A nanobody against the helix and strand surface of PurS

A protein surface where a helix lies beside a β-strand poses a mixed chemical problem. A binder has to cover nonpolar atoms while compensating charged side chains and backbone groups for the water they lose. The surface in this case belonged to PurS, a subunit of phosphoribosylformylglycinamidine synthase from Gloeomargaritaceae, and the binder was a nanobody. All structures and judgments of binding here came from computation, not from experiment.

The target sequence was: MTAYRAEIFITLKPSVLDPAGTAITKGLQQQQYPGVQEVRIGKYIELTLTAADASTAHAQVEQMCQEVLTNPVIETYRFTLEAGR

The starting nanobody was: QVQLQESGGGLVQAGGSLRLSCAASGRTSSIYSMGWFRQAPGTEREFVAAIVWDIGYTYYADSVKGRFTISIDKAKNTVYLQMNSLKPEDTAVYYCAASRYFSRDDLYDYWGQGTQVTVSS

A model of the two together, with the target as the first chain:
Amino acid sequence: MTAYRAEIFITLKPSVLDPAGTAITKGLQQQQYPGVQEVRIGKYIELTLTAADASTAHAQVEQMCQEVLTNPVIETYRFTLEAGR
Amino acid sequence: QVQLQESGGGLVQAGGSLRLSCAASGRTSSIYSMGWFRQAPGTEREFVAAIVWDIGYTYYADSVKGRFTISIDKAKNTVYLQMNSLKPEDTAVYYCAASRYFSRDDLYDYWGQGTQVTVSS
């Protein structure tokens, strides 16, 4: 068994409204950043797991993203996987 | 920046084979995964296949499993798509893409210009 570390980025799908991002956009424009056009908010997850090999770890991380870490109706994910220290 | 150049497209009879190539240049050390997408006229771009650069993990769309094979030559910074048992519905512009992440959707960081594949019946 080998340790693996995943860095996972979860964002709303492009077609989904982001009210928090809209509020931040307006706030930044009011604080002298008028060039800000759009802000969208997401989640960053750091995850470690053990698995027999990298292909197994990769498949497990993707399954976690699909089944647990995202709402697949409104969110999308992307990630990297590295062998742990 | 990473630049991607596809080659190998063309016209082929149904049941035939083609091999697409995609050479990567520039800051290629930042690439985590590479993949192939395709788009026929009037449709959305669809995922075909991906490979994770360092571990060789491959993933295929259901429509191409068993017929297409993605592979990589790390020394040449090149990814290949071997397309066998081609069908008219495989007719599309095929795009090579590269990303700093694994992803199944078209959120890839870098894209090639595309190469036309036409499968005649």

Residues were numbered sequentially along each chain, without an antibody numbering scheme. In the starting model, the binder's CDR2 loop lay against the target helix at Ala54, Ser55 and His58. CDR3 followed the target strand from Thr76 to Thr80 and also reached the helix at His58 and Glu62, while CDR1 met Thr80 and Leu81. Each variant was made from, and compared with, the baseline, meaning the best design up to that point.

R104N replaced a CDR3 arginine that formed a salt bridge with the target's Glu62. The mutation was predicted to impair binding, and the variant could not be placed reliably on the target. The shorter, neutral asparagine may have given up the ion pair without supplying anything in return.

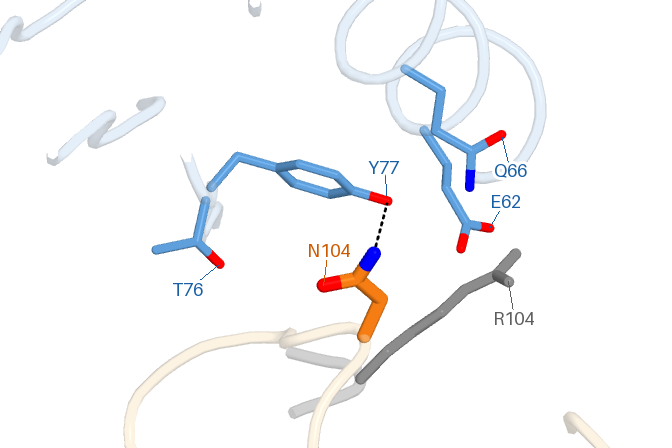
R104N is shown with the old side chain gray, the new one orange, and target residues Glu62, Gln66, Thr76 and Tyr77 blue. In every panel, a dashed line is a polar contact in that particular model; the text counts only contacts that most of the models share.

Y32N/I55N/R104K altered all three loops. The binder's Tyr32 had touched Thr80 and hydrogen-bonded to the Leu81 backbone, Ile55 had rested on Ala54 and His58, and Arg104 had paired with Glu62. The result was a large predicted loss, with no dependable model of the complex. Lysine kept the charge, which cast some suspicion on the two asparagines, but their effects were not separated.

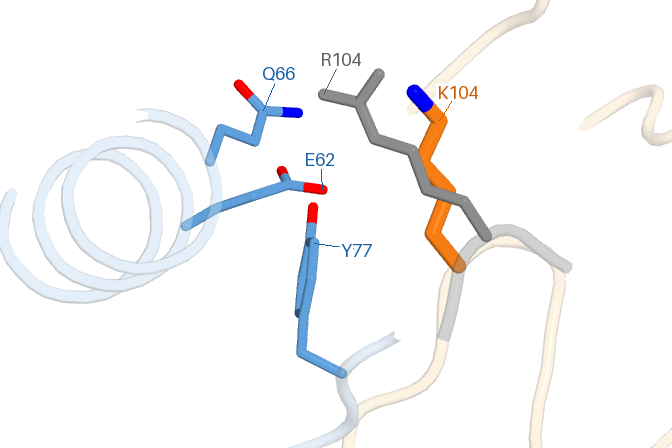
R104K, overlaid on the earlier design's pose, is shown with target Glu62, Gln66 and Tyr77.

Y101L changed a CDR3 tyrosine that lay across the target's Phe9, Arg78, Phe79 and Thr80. Predicted binding was essentially unchanged, and tyrosine stayed. Leucine reached all of these except Thr80, suggesting that nonpolar bulk did most of the work here.

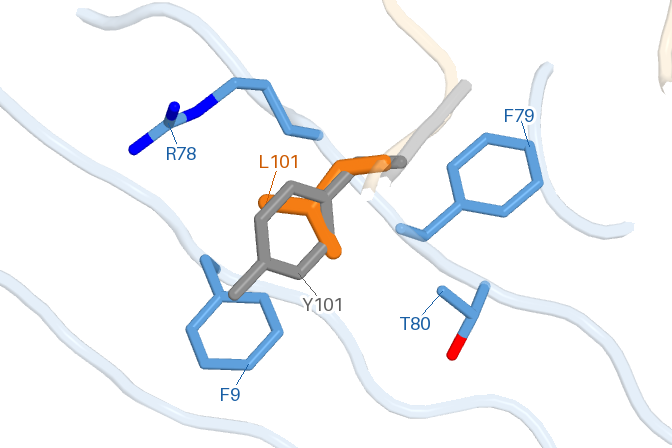
Y101L is shown against target Phe9, Arg78, Phe79 and Thr80.

V52I added one carbon to a CDR2 valine in contact with the target's His58. This variant was a better predicted binder and became the baseline. Ile52 still touched the histidine, which now formed hydrogen bonds with the binder's Tyr32 and Tyr59 and lost contact with its Phe102. The larger side chain probably helped by adjusting how neighboring groups met the imidazole ring.

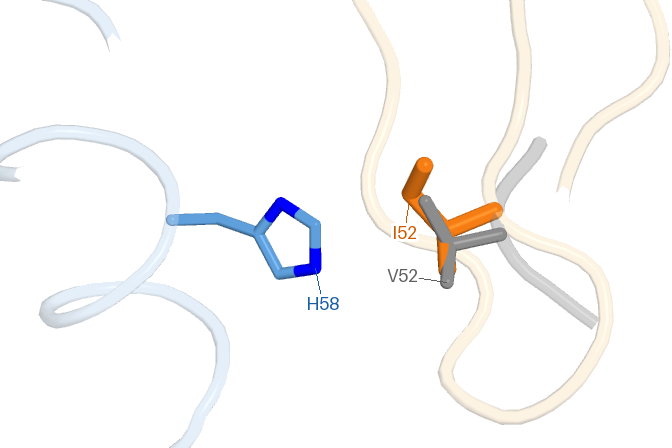
V52I is shown beside target His58.

L107F enlarged a CDR3 leucine that only grazed the target's Thr76. There was no clear predicted gain or loss, so leucine was retained. Phenylalanine made fuller contact with Thr76, but covering this small, partly polar residue apparently offered little.

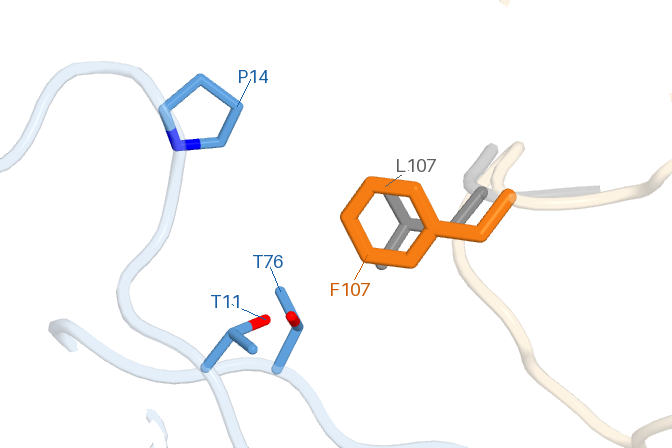
L107F is shown with target Thr11, Pro14 and Thr76.

I52Y put an aromatic ring in place of the isoleucine resting on the target's His58. It was predicted to impair binding severely, and no convincing bound arrangement emerged. A space that accommodated valine and isoleucine was probably too tight for tyrosine.

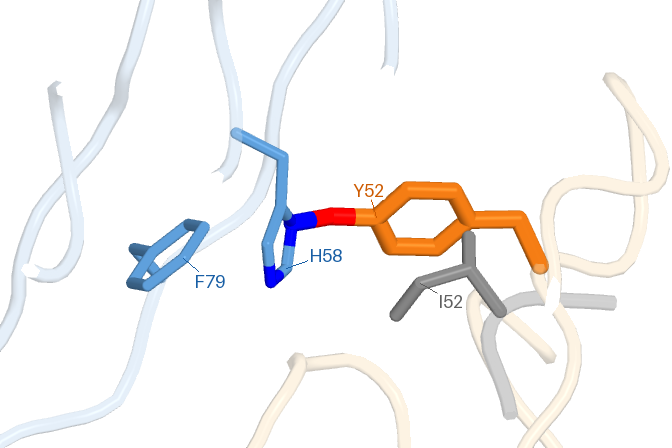
I52Y is shown near target His58 and Phe79.

R104S removed the arginine that lay against the target's Glu62 and paired with its charge. Predicted binding held about level, and the baseline kept arginine. Ser104 turned to the target's Tyr77, hydrogen-bonding with its backbone, while the binder's Tyr59 gained a bond to Glu62. The salt bridge thus seemed replaceable when other polar contacts compensated.

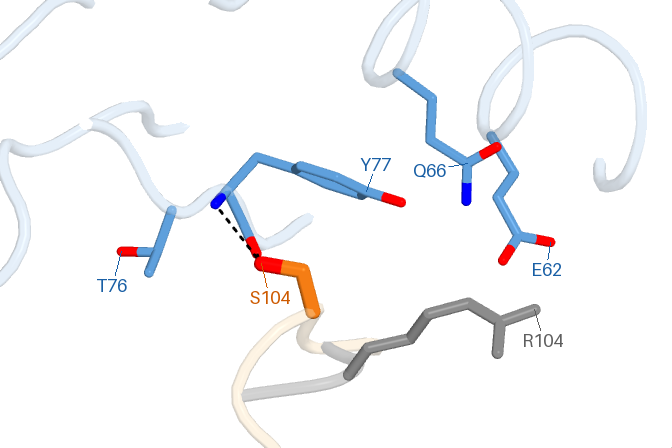
R104S is shown with target Glu62, Gln66, Thr76 and Tyr77.

I52Y/Y57T/S103T changed residues facing both helix and strand. The binder's Ile52 had touched His58, Tyr57 had covered Ser55, His58 and Ala59, and Ser103 had met Arg78 and bonded to the Tyr77 backbone. The variant was a far poorer predicted binder, with no reliable placement. I52Y alone had done similar damage, so little could be learned about either threonine.

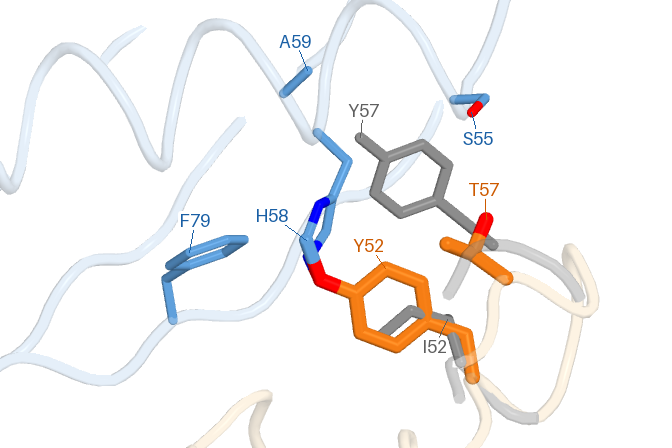
Y57T and I52Y are shown with target Ser55, His58, Ala59 and Phe79.

F102G removed a CDR3 ring that contacted the target's Glu62 and Phe79, at a position whose backbone also hydrogen-bonded to that of Phe79. A large predicted loss followed, and the complex could not be modelled with confidence. Glycine can make the same backbone bond, so the likely causes were lost packing and a more flexible loop.

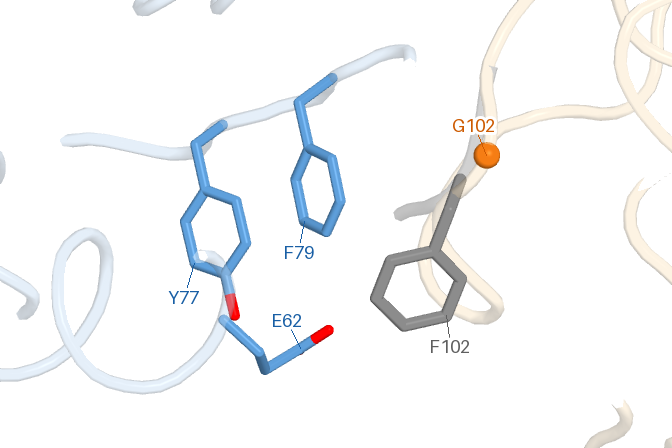
F102G is shown with target Glu62, Tyr77 and Phe79.

R100T/Y101V/F102T shortened three consecutive CDR3 side chains. Arg100 had brushed the target's Thr80, Tyr101 had covered the patch around Phe9 and Arg78, and Phe102 had spanned Glu62 and Phe79. Together the mutations were predicted to impair binding greatly, leaving no well-defined complex. Small branched residues probably could not fill the space of two adjacent rings, although no single mutation could be blamed.

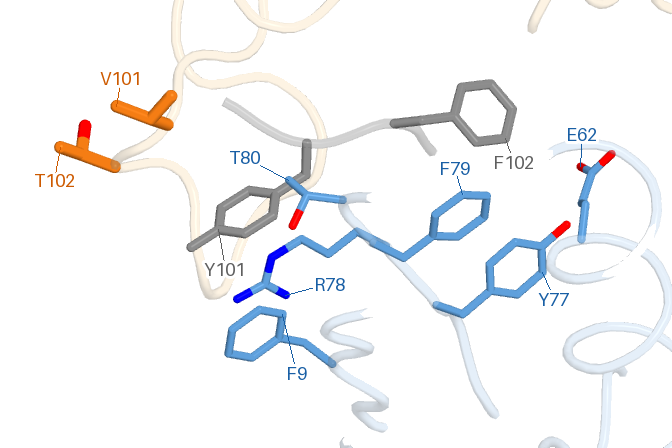
Y101V and F102T, overlaid on the earlier design's pose, are shown with target Phe9, Glu62 and Tyr77 through Thr80.

Y32E/I52Y/D105S replaced the binder's Tyr32, which touched Thr80 and bonded to His58 and the Leu81 backbone, along with Ile52 on His58 and Asp105 on Thr76. This was a much poorer predicted binder whose position on the target was uncertain. I52Y could again account for the result, leaving the other two mutations unresolved.

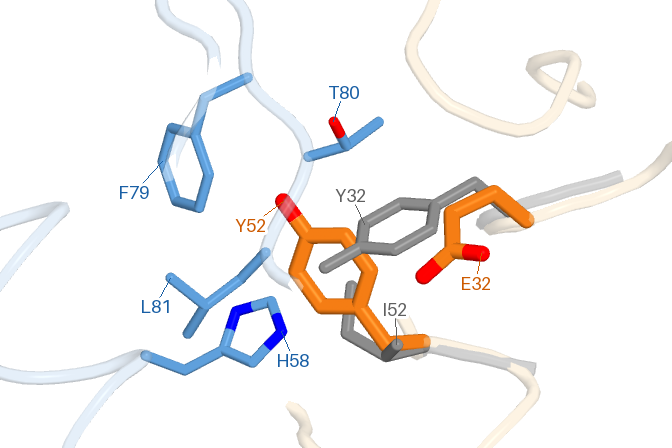
Y32E and I52Y, overlaid on the earlier design's pose, are shown with target His58, Phe79, Thr80 and Leu81.

Y59N exchanged a CDR2 tyrosine that hydrogen-bonded to the target's His58 and leaned on Glu62. The predicted loss was large. Asn59 bonded to Glu62 instead, and the binder's Tyr32 also lost its hold on His58. One new hydrogen bond apparently could not replace a network around the histidine that relied on tyrosine's reach.

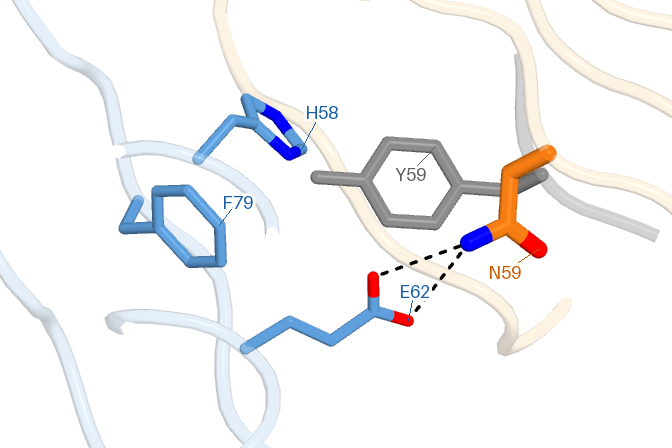
Y59N is shown with target His58, Glu62 and Phe79.

I52V/W53R/D54E shortened the isoleucine on the target's His58 and changed two CDR2 neighbors that had no consistent target contact. The combination was predicted to impair binding. Val52 still touched His58, and Arg53 and Glu54 found no steady partner, but the binder's Tyr32, Tyr59 and Ser103 each lost a contact. Reversal of V52I was the simplest explanation, though the other mutations may have contributed.

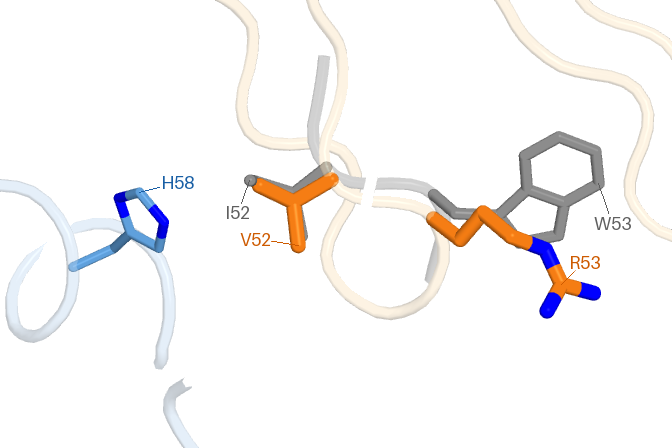
I52V and W53R are shown with target His58.

R104P substituted proline for the arginine paired with the target's Glu62. The variant was a poorer predicted binder. Pro104 touched Tyr77 without the hydrogen bonds serine had made, and its binder neighbors Ser103 and Asp105 lost their packing against Arg78 and Thr76. Proline's constrained backbone and missing amide hydrogen probably fitted poorly along this strand.

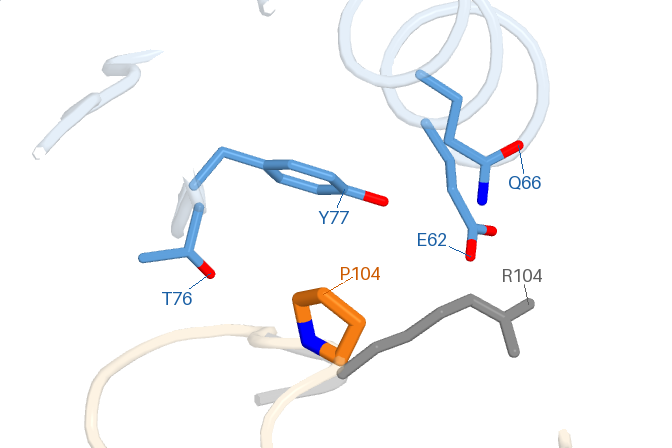
R104P is shown with target Glu62, Gln66, Thr76 and Tyr77.

Y57Q placed a flexible amide where a CDR2 ring had covered the target's Ser55, His58 and Ala59. It was predicted to improve binding and was carried forward. Gln57 hydrogen-bonded to Ser55 and kept contact with His58, while the binder's Tyr59 gained packing against His58 and a bond to its backbone. The slimmer side chain may have both satisfied the serine hydroxyl and let the loop settle against the helix.

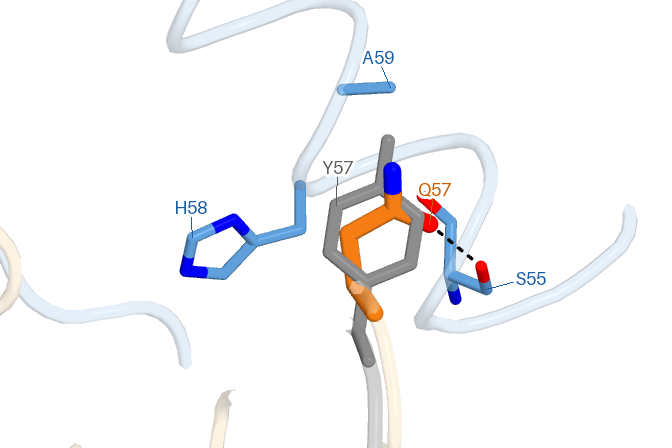
Y57Q is shown against target Ser55, His58 and Ala59.

Y32F/I55L/Y101D changed the binder's Tyr32, bonded to His58 and Leu81, its Ile55, lying on Ala54 and Ser55, and its Tyr101, spread over the Phe9 patch. The outcome was a large predicted loss with no trustworthy bound model. Removing the Tyr32 hydroxyl and placing a carboxylate beside two target phenylalanines were both plausible causes, but neither was tested alone.

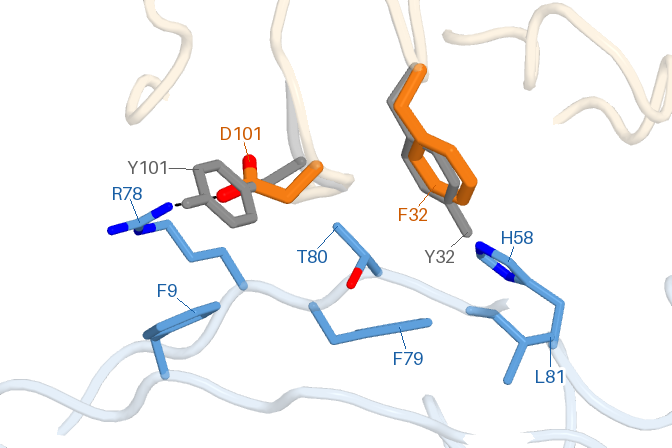
Y101D and Y32F are shown with target Phe9, His58 and Arg78 through Leu81.

W53R/R100K/F102Y changed the binder's Trp53, which had no steady contact, Arg100, which skimmed Thr80, and Phe102, which now touched His58, Glu62 and Phe79. The variant gave a predicted gain, and all three mutations entered the baseline. Tyr102 preserved the packing and the backbone bond to Phe79 while adding a hydrogen bond to Glu62. Arg53 and Lys100 made no new contacts, so the added hydroxyl, a good donor to a carboxylate, was the likeliest contributor, although its effect was not isolated.

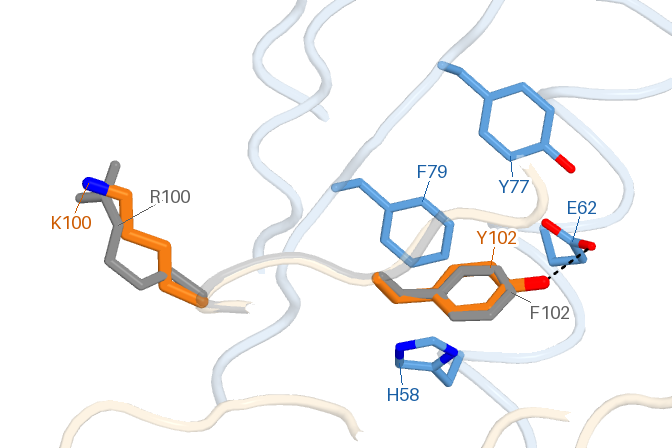
F102Y and R100K are shown with target His58, Glu62, Tyr77 and Phe79.

Q57Y/K100R/Y102F restored three starting residues, replacing the glutamine bonded to the target's Ser55, the lysine near Thr80 and the tyrosine bonded to Glu62. It was a far poorer predicted binder. Both side-chain hydrogen bonds disappeared, Phe102 contacted only Phe79, and the binder's Tyr59 lost part of its hold on His58. Since Arg53 remained, it seemed unlikely to explain the preceding gain by itself.

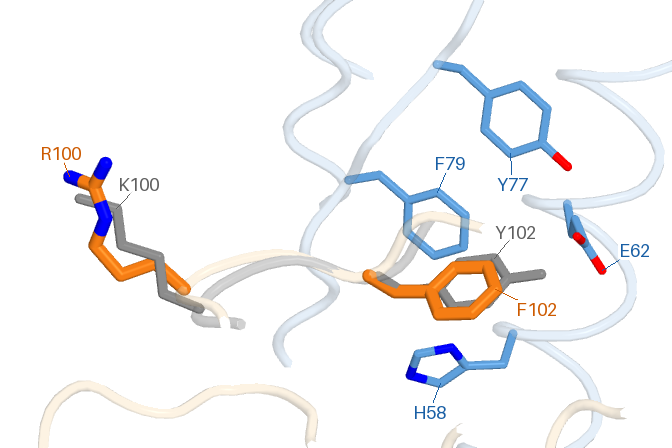
Y102F and K100R are shown with target His58, Glu62, Tyr77 and Phe79.

The best design overall carried V52I/W53R/Y57Q/R100K/F102Y. It was a far better predicted binder than the starting nanobody, although its interface was modelled with only moderate confidence.

Its sequence was: QVQLQESGGGLVQAGGSLRLSCAASGRTSSIYSMGWFRQAPGTEREFVAAIIRDIGQTYYADSVKGRFTISIDKAKNTVYLQMNSLKPEDTAVYYCAASKYYSRDDLYDYWGQGTQVTVSS

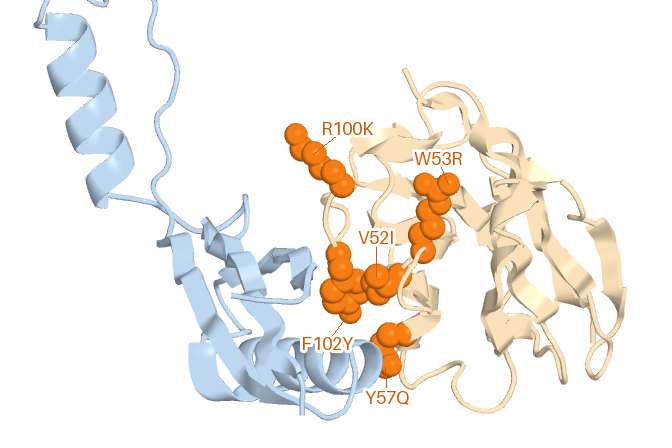
The final complex is shown with the target pale blue, the binder pale orange and the side chains that differ from the start as orange spheres.

On the helix, the predictions favored surrounding the target's His58 with a medium-sized aliphatic residue, Ile52, and two hydrogen-bonding tyrosines, Tyr32 and Tyr59, while the binder's Gln57 supplied a polar partner for Ser55. Along the strand, they favored nonpolar bulk at binder position 101, where tyrosine and leucine served about equally. At 102 they favored an aromatic residue, probably best as tyrosine, that paired its backbone with the target's Phe79 and reached across to Glu62. Binder position 104 accepted either arginine's salt bridge or serine's backbone contacts, and extra bulk at 107 added little.

The predictions disfavored tyrosine at binder position 52, shortening Tyr59 to asparagine, removing the ring at 102, and asparagine or proline at 104. Less certainly, because the evidence came from combined mutations, they also argued against losing the Tyr32 hydroxyl or putting a negative charge at 101.